# Mutations in a minibinder against a putative pre-16S rRNA nuclease

The target was a putative pre-16S rRNA nuclease from Spiroplasma.

Target sequence: MYRYIGLDIGSKTVGIAISEGYFATPHSTIRFNEFDFEEAIQKLKILFTENSFEKIIVGYPINMNGSIGHRADMVDDFIYLMINILLIDEKKIVKIDERLTTKMANNMMSASNFSIKDKKQNKDQIAAKFILDSFLNNLK

Starting minibinder sequence: MSPRARRMSPRLERARREWRETLQRYLRSSPEDAAERFADFKRASKEYQEAQIEGRRIDEEEAAQ

In silico complex, binder last:
Amino acid sequence: MYRYIGLDIGSKTVGIAISEGYFATPHSTIRFNEFDFEEAIQKLKILFTENSFEKIIVGYPINMNGSIGHRADMVDDFIYLMINILLIDEKKIVKIDERLTTKMANNMMSASNFSIKDKKQNKDQIAAKFILDSFLNNLK
Amino acid sequence: MSPRARRMSPRLERARREWRETLQRYLRSSPEDAAERFADFKRASKEYQEAQIEGRRIDEEEAAQ
Repeated sequence: MYRYIGLDIGSKTVGIAISEGYFATPHSTIRFNEFDFEEAIQKLKILFTENSFEKIIVGYPINMNGSIGHRADMVDDFIYLMINILLIDEKKIVKIDERLTTKMANNMMSASNFSIKDKKQNKDQIAAKFILDSFLNNLK
Repeated sequence: MSPRARRMSPRLERARREWRETLQRYLRSSPEDAAERFADFKRASKEYQEAQIEGRRIDEEEAAQ
């Protein structure tokens, strides 16, 4: 059974979800000083030292009009650090277009049984779960 | 390639370029140069962080108008 990790990369947080099989489970949130991606990478390194993943699934926030903006640039910067500092094989990294996840997120939230309060408190991990589930659903 | 949204500041563009360049110099460095090259990368990372914070603040001010 392959293990996969999903990442929701933001300016202050990285939401993390992990799967062992067919469903993603929210795992943790890395918090760091805004835009301090070196700090974020060092904290993420601990997880990759303790775990091995077949694929690393990263949400990619393209503007609704299809253009690349600063949010996508930020994710590309983070990927750059994963490859060059964590020495992650570029072939393991999969970008998932977040414009297409709204309908899938609604379906997955119904299946996950999260309460509204839990969703607010764990927002970044839950977003990572939806990103990872989007990848898992497309494997079929 | 998708079209780029406008309004990347000259400071942000310059800081991003320097950040990538200093990391590449560190990755190519000899063992005796590595500490200096890493210090250069950390300084460039801090400048890039500051430029990103400035860019966010400018975007927020424009959205509020």

All structures were computed, and each mutation's effect on binding was estimated from them rather than measured.

## R11I

The first mutation, R11I, was predicted to be beneficial. Neither arginine nor isoleucine at this position in the binder's first helix made a lasting contact with the target. Elsewhere, the backbone of binder Arg20 gained a hydrogen bond to target Tyr80, while binder Ser2 and Pro3 lost contacts in the region of target Ser67 and Ile68. These shifts did not clearly explain the gain, which may have been indirect. The mutant became the baseline.

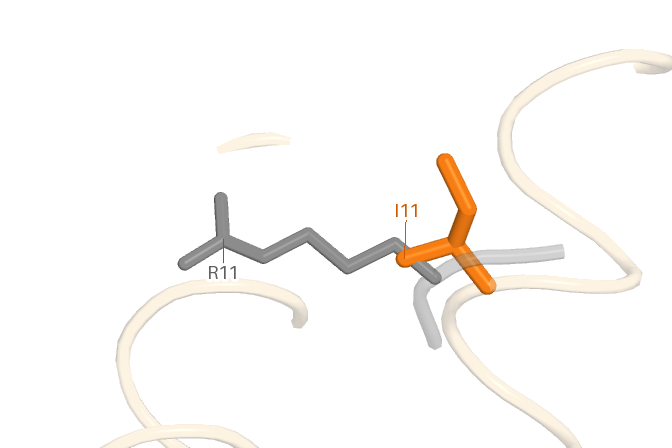
R11I, with the old side chain in gray and the new one in orange; target residues, blue in the close-ups, were too distant to be drawn here. Each close-up shows one of several predicted models, with close polar atoms joined by dashes; the text goes by what most predictions agree on, which may be fewer bonds.

## L27V+D59E

Together, L27V+D59E were predicted to be neutral. In the first helix, the shorter Val27 rested against target Asn84 as leucine had. In the second, Glu59 formed a hydrogen bond to target His70, which aspartate had only grazed. Binder Leu23 and Gln49 gained some packing, but hydrogen bonds from binder Arg20 and Ser45 were lost. Gains and losses may have cancelled, and the baseline was kept.

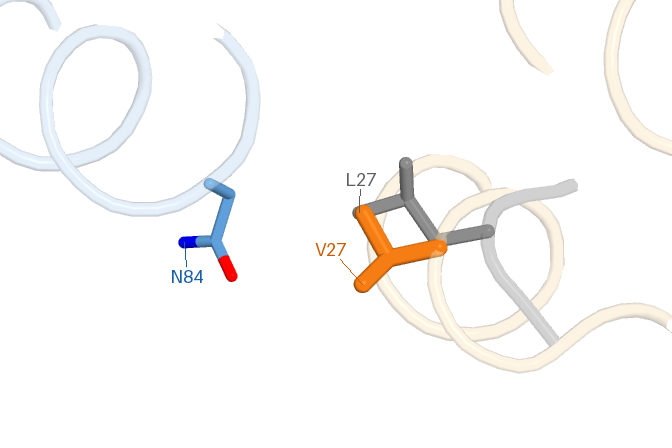
L27V beside target Asn84.

## D59E

On its own, D59E was also predicted to be neutral. Despite its extra methylene group, glutamate this time only brushed target His70, like the aspartate before it. New packing of binder Leu23 against target Ile85, and of binder Gln49 against target Asp36, brought no clear advantage, and the mutant was set aside.

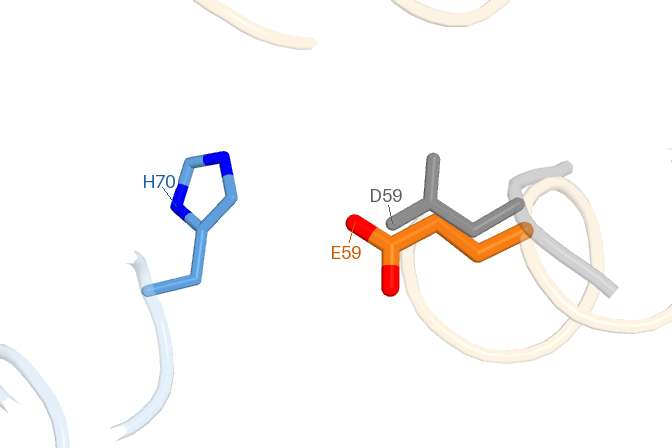
D59E with target His70.

## R16F+L23A

The double mutation R16F+L23A was predicted to be strongly deleterious and was dropped. In the baseline's first helix, Arg16 formed a salt bridge with target Asp77, and Leu23 lay against target Tyr80. The mutant could not be placed reliably on the target, so its contacts were unknown. Losing a positive charge beside an acidic surface and losing nonpolar bulk beside an aromatic ring were both plausible causes, but they could not be separated.

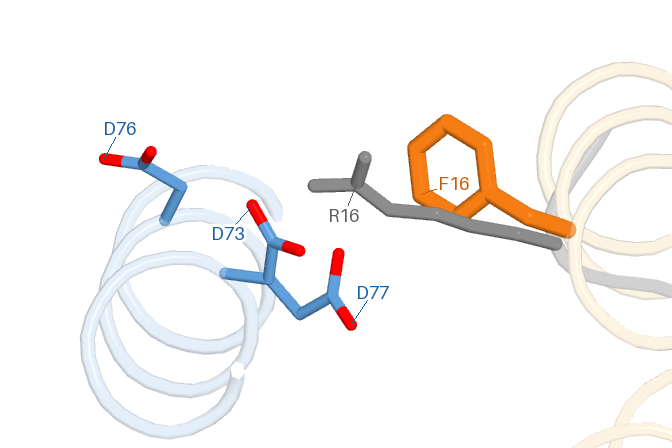
R16F superimposed on the baseline pose, with target Asp73, Asp76 and Asp77.

## K42E+R56A

The prediction for K42E+R56A, both in the second helix, was neutral. Lys42 had been at the edge of contact with target Glu38, and glutamate found no stable partner. Ala56 gave up arginine's salt bridge and packing with target Glu34 but touched target Phe35, while binder Ile53 gained contact with Glu34. This packing may have compensated for the lost ion pair. The baseline stayed unchanged.

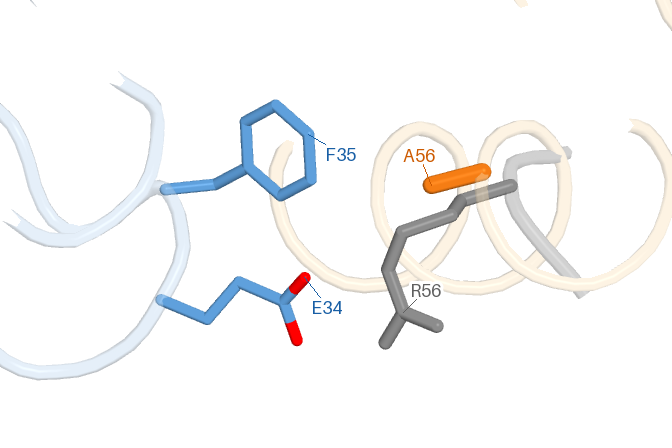
R56A near target Glu34 and Phe35.

## I53L

Exchanging isoleucine for its isomer in I53L was predicted to be neutral. From the second helix, leucine preserved the contact with target Phe35 and also reached target Glu34, while binder Gln49 settled against target Asp36. The aromatic ring apparently accepted either branching pattern, and isoleucine was retained.

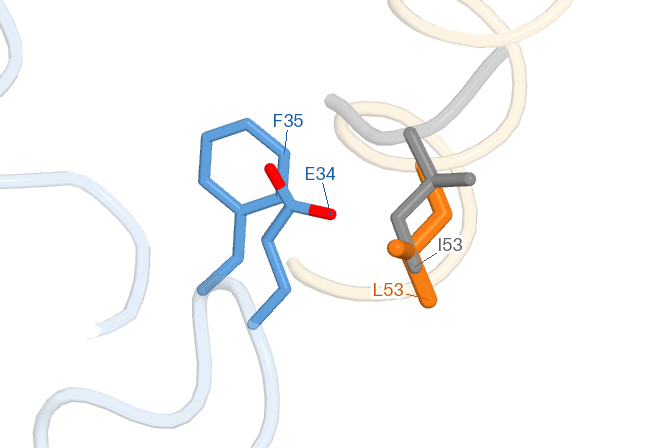
I53L with target Glu34 and Phe35.

## S9D

S9D was predicted to be neutral and was not adopted. Neither serine nor aspartate, early in the first helix, engaged the target consistently. Binder Glu13 came close to the like-charged target Asp73, and binder Arg56 lost its packing against target Glu34, with no evident net cost.

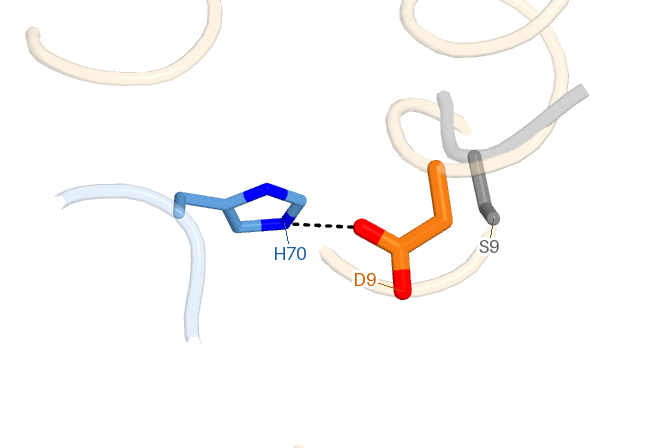
S9D and target His70.

## Q52Y

A strongly deleterious effect was predicted for Q52Y. Gln52, in the second helix, had leaned on target Phe35. Tyrosine kept that contact, packed against target Met74, and formed hydrogen bonds to the Met74 backbone and to target Asp77.

However, the hydrogen bond from the binder's Arg20 backbone to target Tyr80 disappeared. Target Glu34 also lost its backbone hydrogen bond with binder Gln49 and its packing with binder Arg56. The bulky ring may have made its own contacts by displacing the rest of the binder. Gln52 was kept.

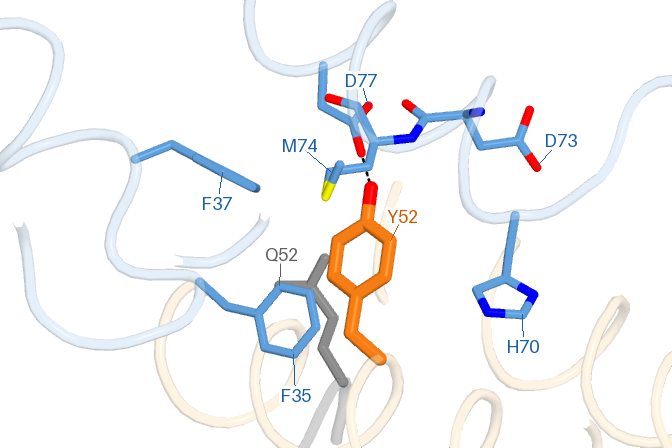
Q52Y among target Phe35, Phe37, His70, Asp73, Met74 and Asp77.

## Y48S

Y48S was predicted to be strongly deleterious. Tyr48 had extended from the second helix to pack against target Asp77 and form a hydrogen bond with it. Serine made no lasting target contact, and the bond from binder Gln49 to the backbone of target Glu34 was lost too. Both side chains carry a hydroxyl group, so the result suggested that the ring's reach and packing surface mattered. Tyrosine remained in the baseline.

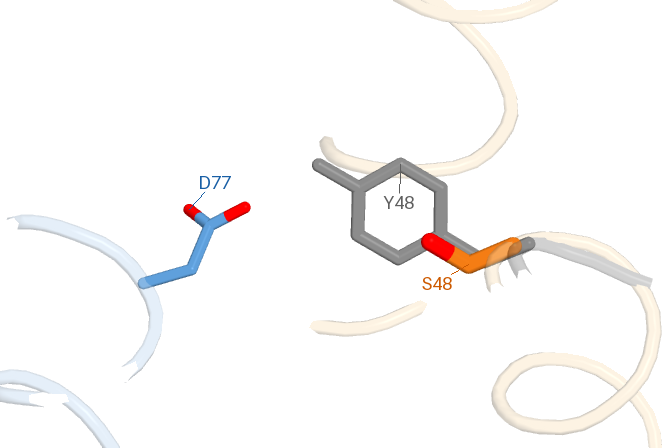
Y48S with target Asp77.

## R20A

Shortening a first-helix arginine through R20A was predicted to be deleterious. Alanine preserved both the backbone hydrogen bond and the packing with target Tyr80, but it could not form the salt bridge to target Asp77. The missing ion pair was the likely cause, and the mutant was discarded.

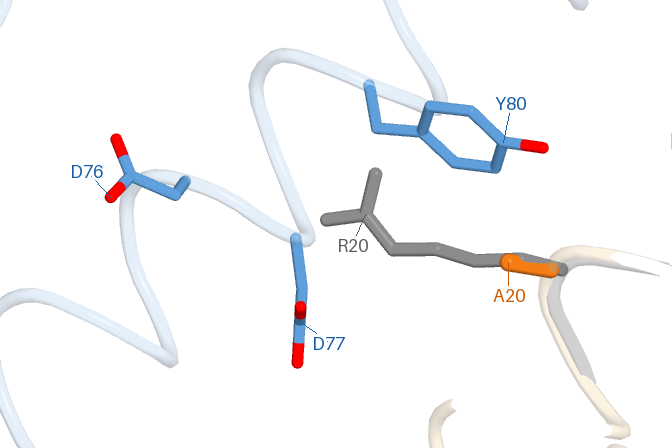
R20A near target Asp76, Asp77 and Tyr80.

## R20Q

R20Q was likewise predicted to be deleterious. Glutamine kept the same contacts with target Tyr80 and also lacked the salt bridge to target Asp77. Because a long, polar but uncharged side chain fell short as well, arginine's positive charge appeared to be the useful feature. Arg20 stayed.

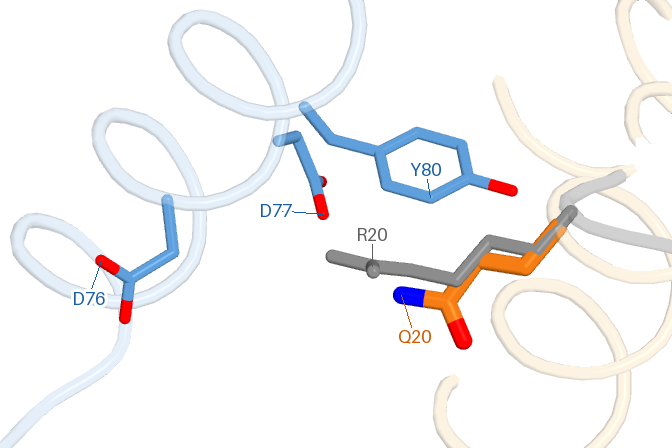
R20Q near target Asp76, Asp77 and Tyr80.

## R16N+I53F

For R16N+I53F, the predicted effect was strongly deleterious, and neither mutation was kept. Binder Arg16 had paired with target Asp77 and binder Ile53 had touched target Phe35, but the mutant gave no dependable binding pose for comparison. Both mutants lacking Arg16 had behaved this way, which pointed toward its salt bridge. Each carried another mutation, however, and here the larger Phe53 could have contributed.

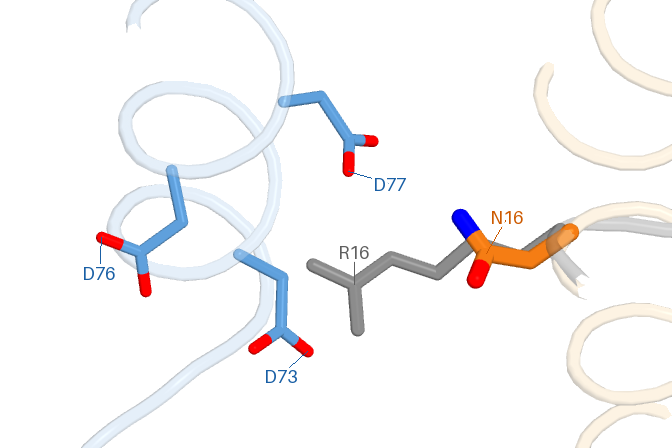
R16N overlaid on the baseline pose, with target Asp73, Asp76 and Asp77.

## W19N+Q24N

The first-helix pair W19N+Q24N was predicted to be deleterious. The broad indole of Trp19 had covered target Asp77, Tyr80 and Leu81, whereas Asn19 had no persistent partner. Gln24 had formed hydrogen bonds with target Tyr80 and Asn84; the shorter Asn24 bonded to and packed against Tyr80 only.

Binder Leu12 and Arg16 gained packing, while binder Arg20, Tyr48 and Arg56 lost some of their contacts. Removal of the indole was a reasonable explanation, although its effect was not isolated. The baseline was retained.

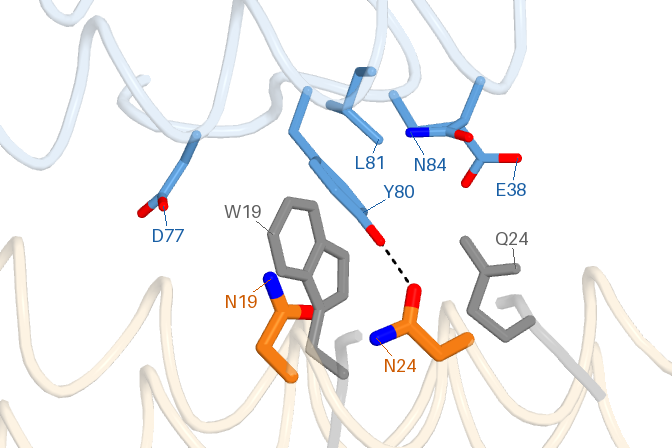
W19N+Q24N with target Glu38, Asp77, Tyr80, Leu81 and Asn84.

## I53K+D59E

The second-helix pair I53K+D59E was predicted to be beneficial. Lys53 maintained isoleucine's packing against target Phe35 and extended it to target Glu34, while Glu59 turned a marginal contact with target His70 into a hydrogen bond. Binder Gln49 traded its bond to the backbone of target Glu34 for packing against target Asp36.

Lysine offers a hydrocarbon stem and a positive tip, which may have suited an aromatic ring flanked by acids, although no Lys53 salt bridge was seen. D59E alone had been neutral, so the gain seemed to require Lys53, either by itself or in combination with Glu59. Both mutations entered the baseline.

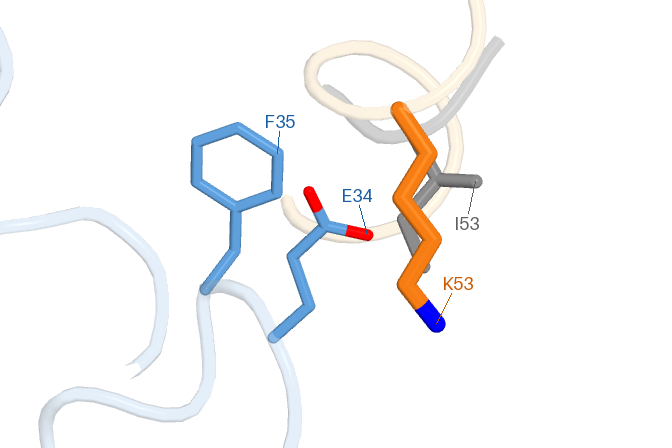
I53K beside target Glu34 and Phe35.

## L23W

Against the new baseline, L23W was predicted to be strongly deleterious. Leu23, in the first helix, had rested on target Tyr80, but tryptophan met target Ile85 instead. Hydrogen bonds were lost between the binder's Arg20 backbone and target Tyr80, and between binder Gln24 and target Asn84. The indole was probably too large to fit without disturbing its neighbours, and leucine was kept.

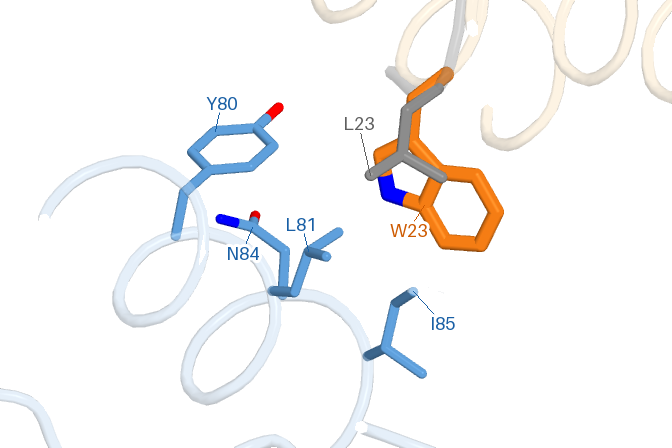
L23W among target Tyr80, Leu81, Asn84 and Ile85.

## S9D on the R11I+I53K+D59E baseline

In this background, S9D was again predicted to be neutral. Aspartate now formed a hydrogen bond to target His70, where serine had made no stable contact. Such a bond may barely repay the cost of taking polar groups out of water. The mutation was not carried forward.

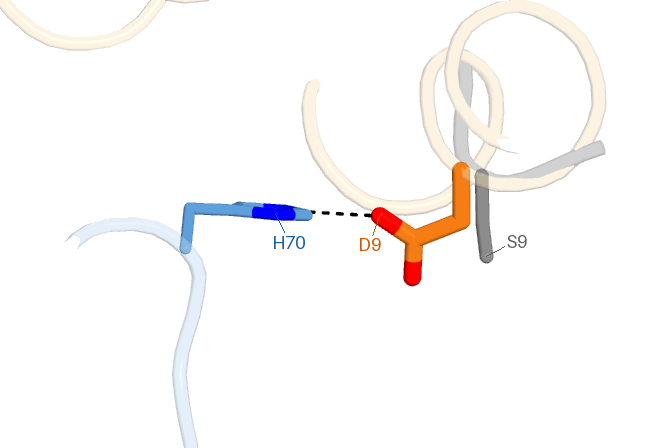
S9D with target His70.

## R11I+I53K+D59E

The best design overall carried R11I+I53K+D59E. It was predicted to bind better than the starting minibinder, and its interface was modelled with confidence.

Final sequence: MSPRARRMSPILERARREWRETLQRYLRSSPEDAAERFADFKRASKEYQEAQKEGRRIEEEEAAQ

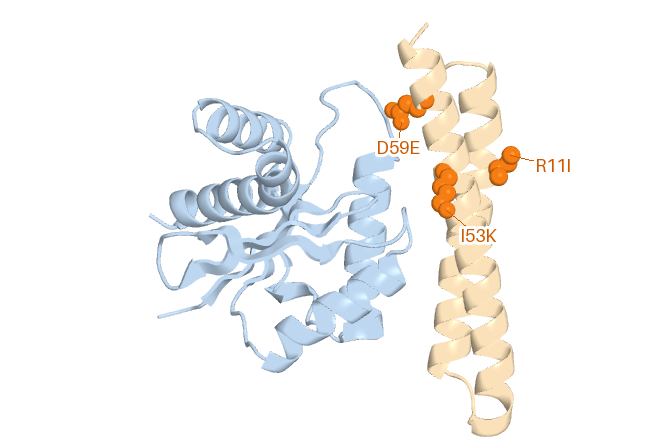
The final complex, with the target in pale blue, the binder in pale orange and the side chains changed by R11I+I53K+D59E as orange spheres.

## What the predictions favored

The predictions favored a binder built around target Asp77 and Tyr80. On the binder, the clearest preferences were a positive arginine at position 20 and a tyrosine at 48, both reaching target Asp77. Double mutants also supported, less directly, Arg16 beside target Asp73 and Asp77, and a large aromatic Trp19 over target Asp77, Tyr80 and Leu81. A medium-sized nonpolar Leu23 and a hydrogen-bonding Gln24 completed this part of the binder.

At the target's Glu34 to Asp36 loop, the binder did better with glutamine than with tyrosine at 52. Position 53 accepted isoleucine or leucine, and fared best as lysine accompanied by Glu59. Away from direct contact, isoleucine was preferred to arginine at 11, while binder positions 9, 27, 42 and 56 tolerated the replacements tried.

The changes to avoid were removing positive charge opposite target Asp77, shrinking the binder's aromatic residues at 48 and probably 19, and placing bulky rings at 23 or 52. Extra hydrogen bonds alone did not ensure better predicted binding, especially when existing contacts were lost in exchange.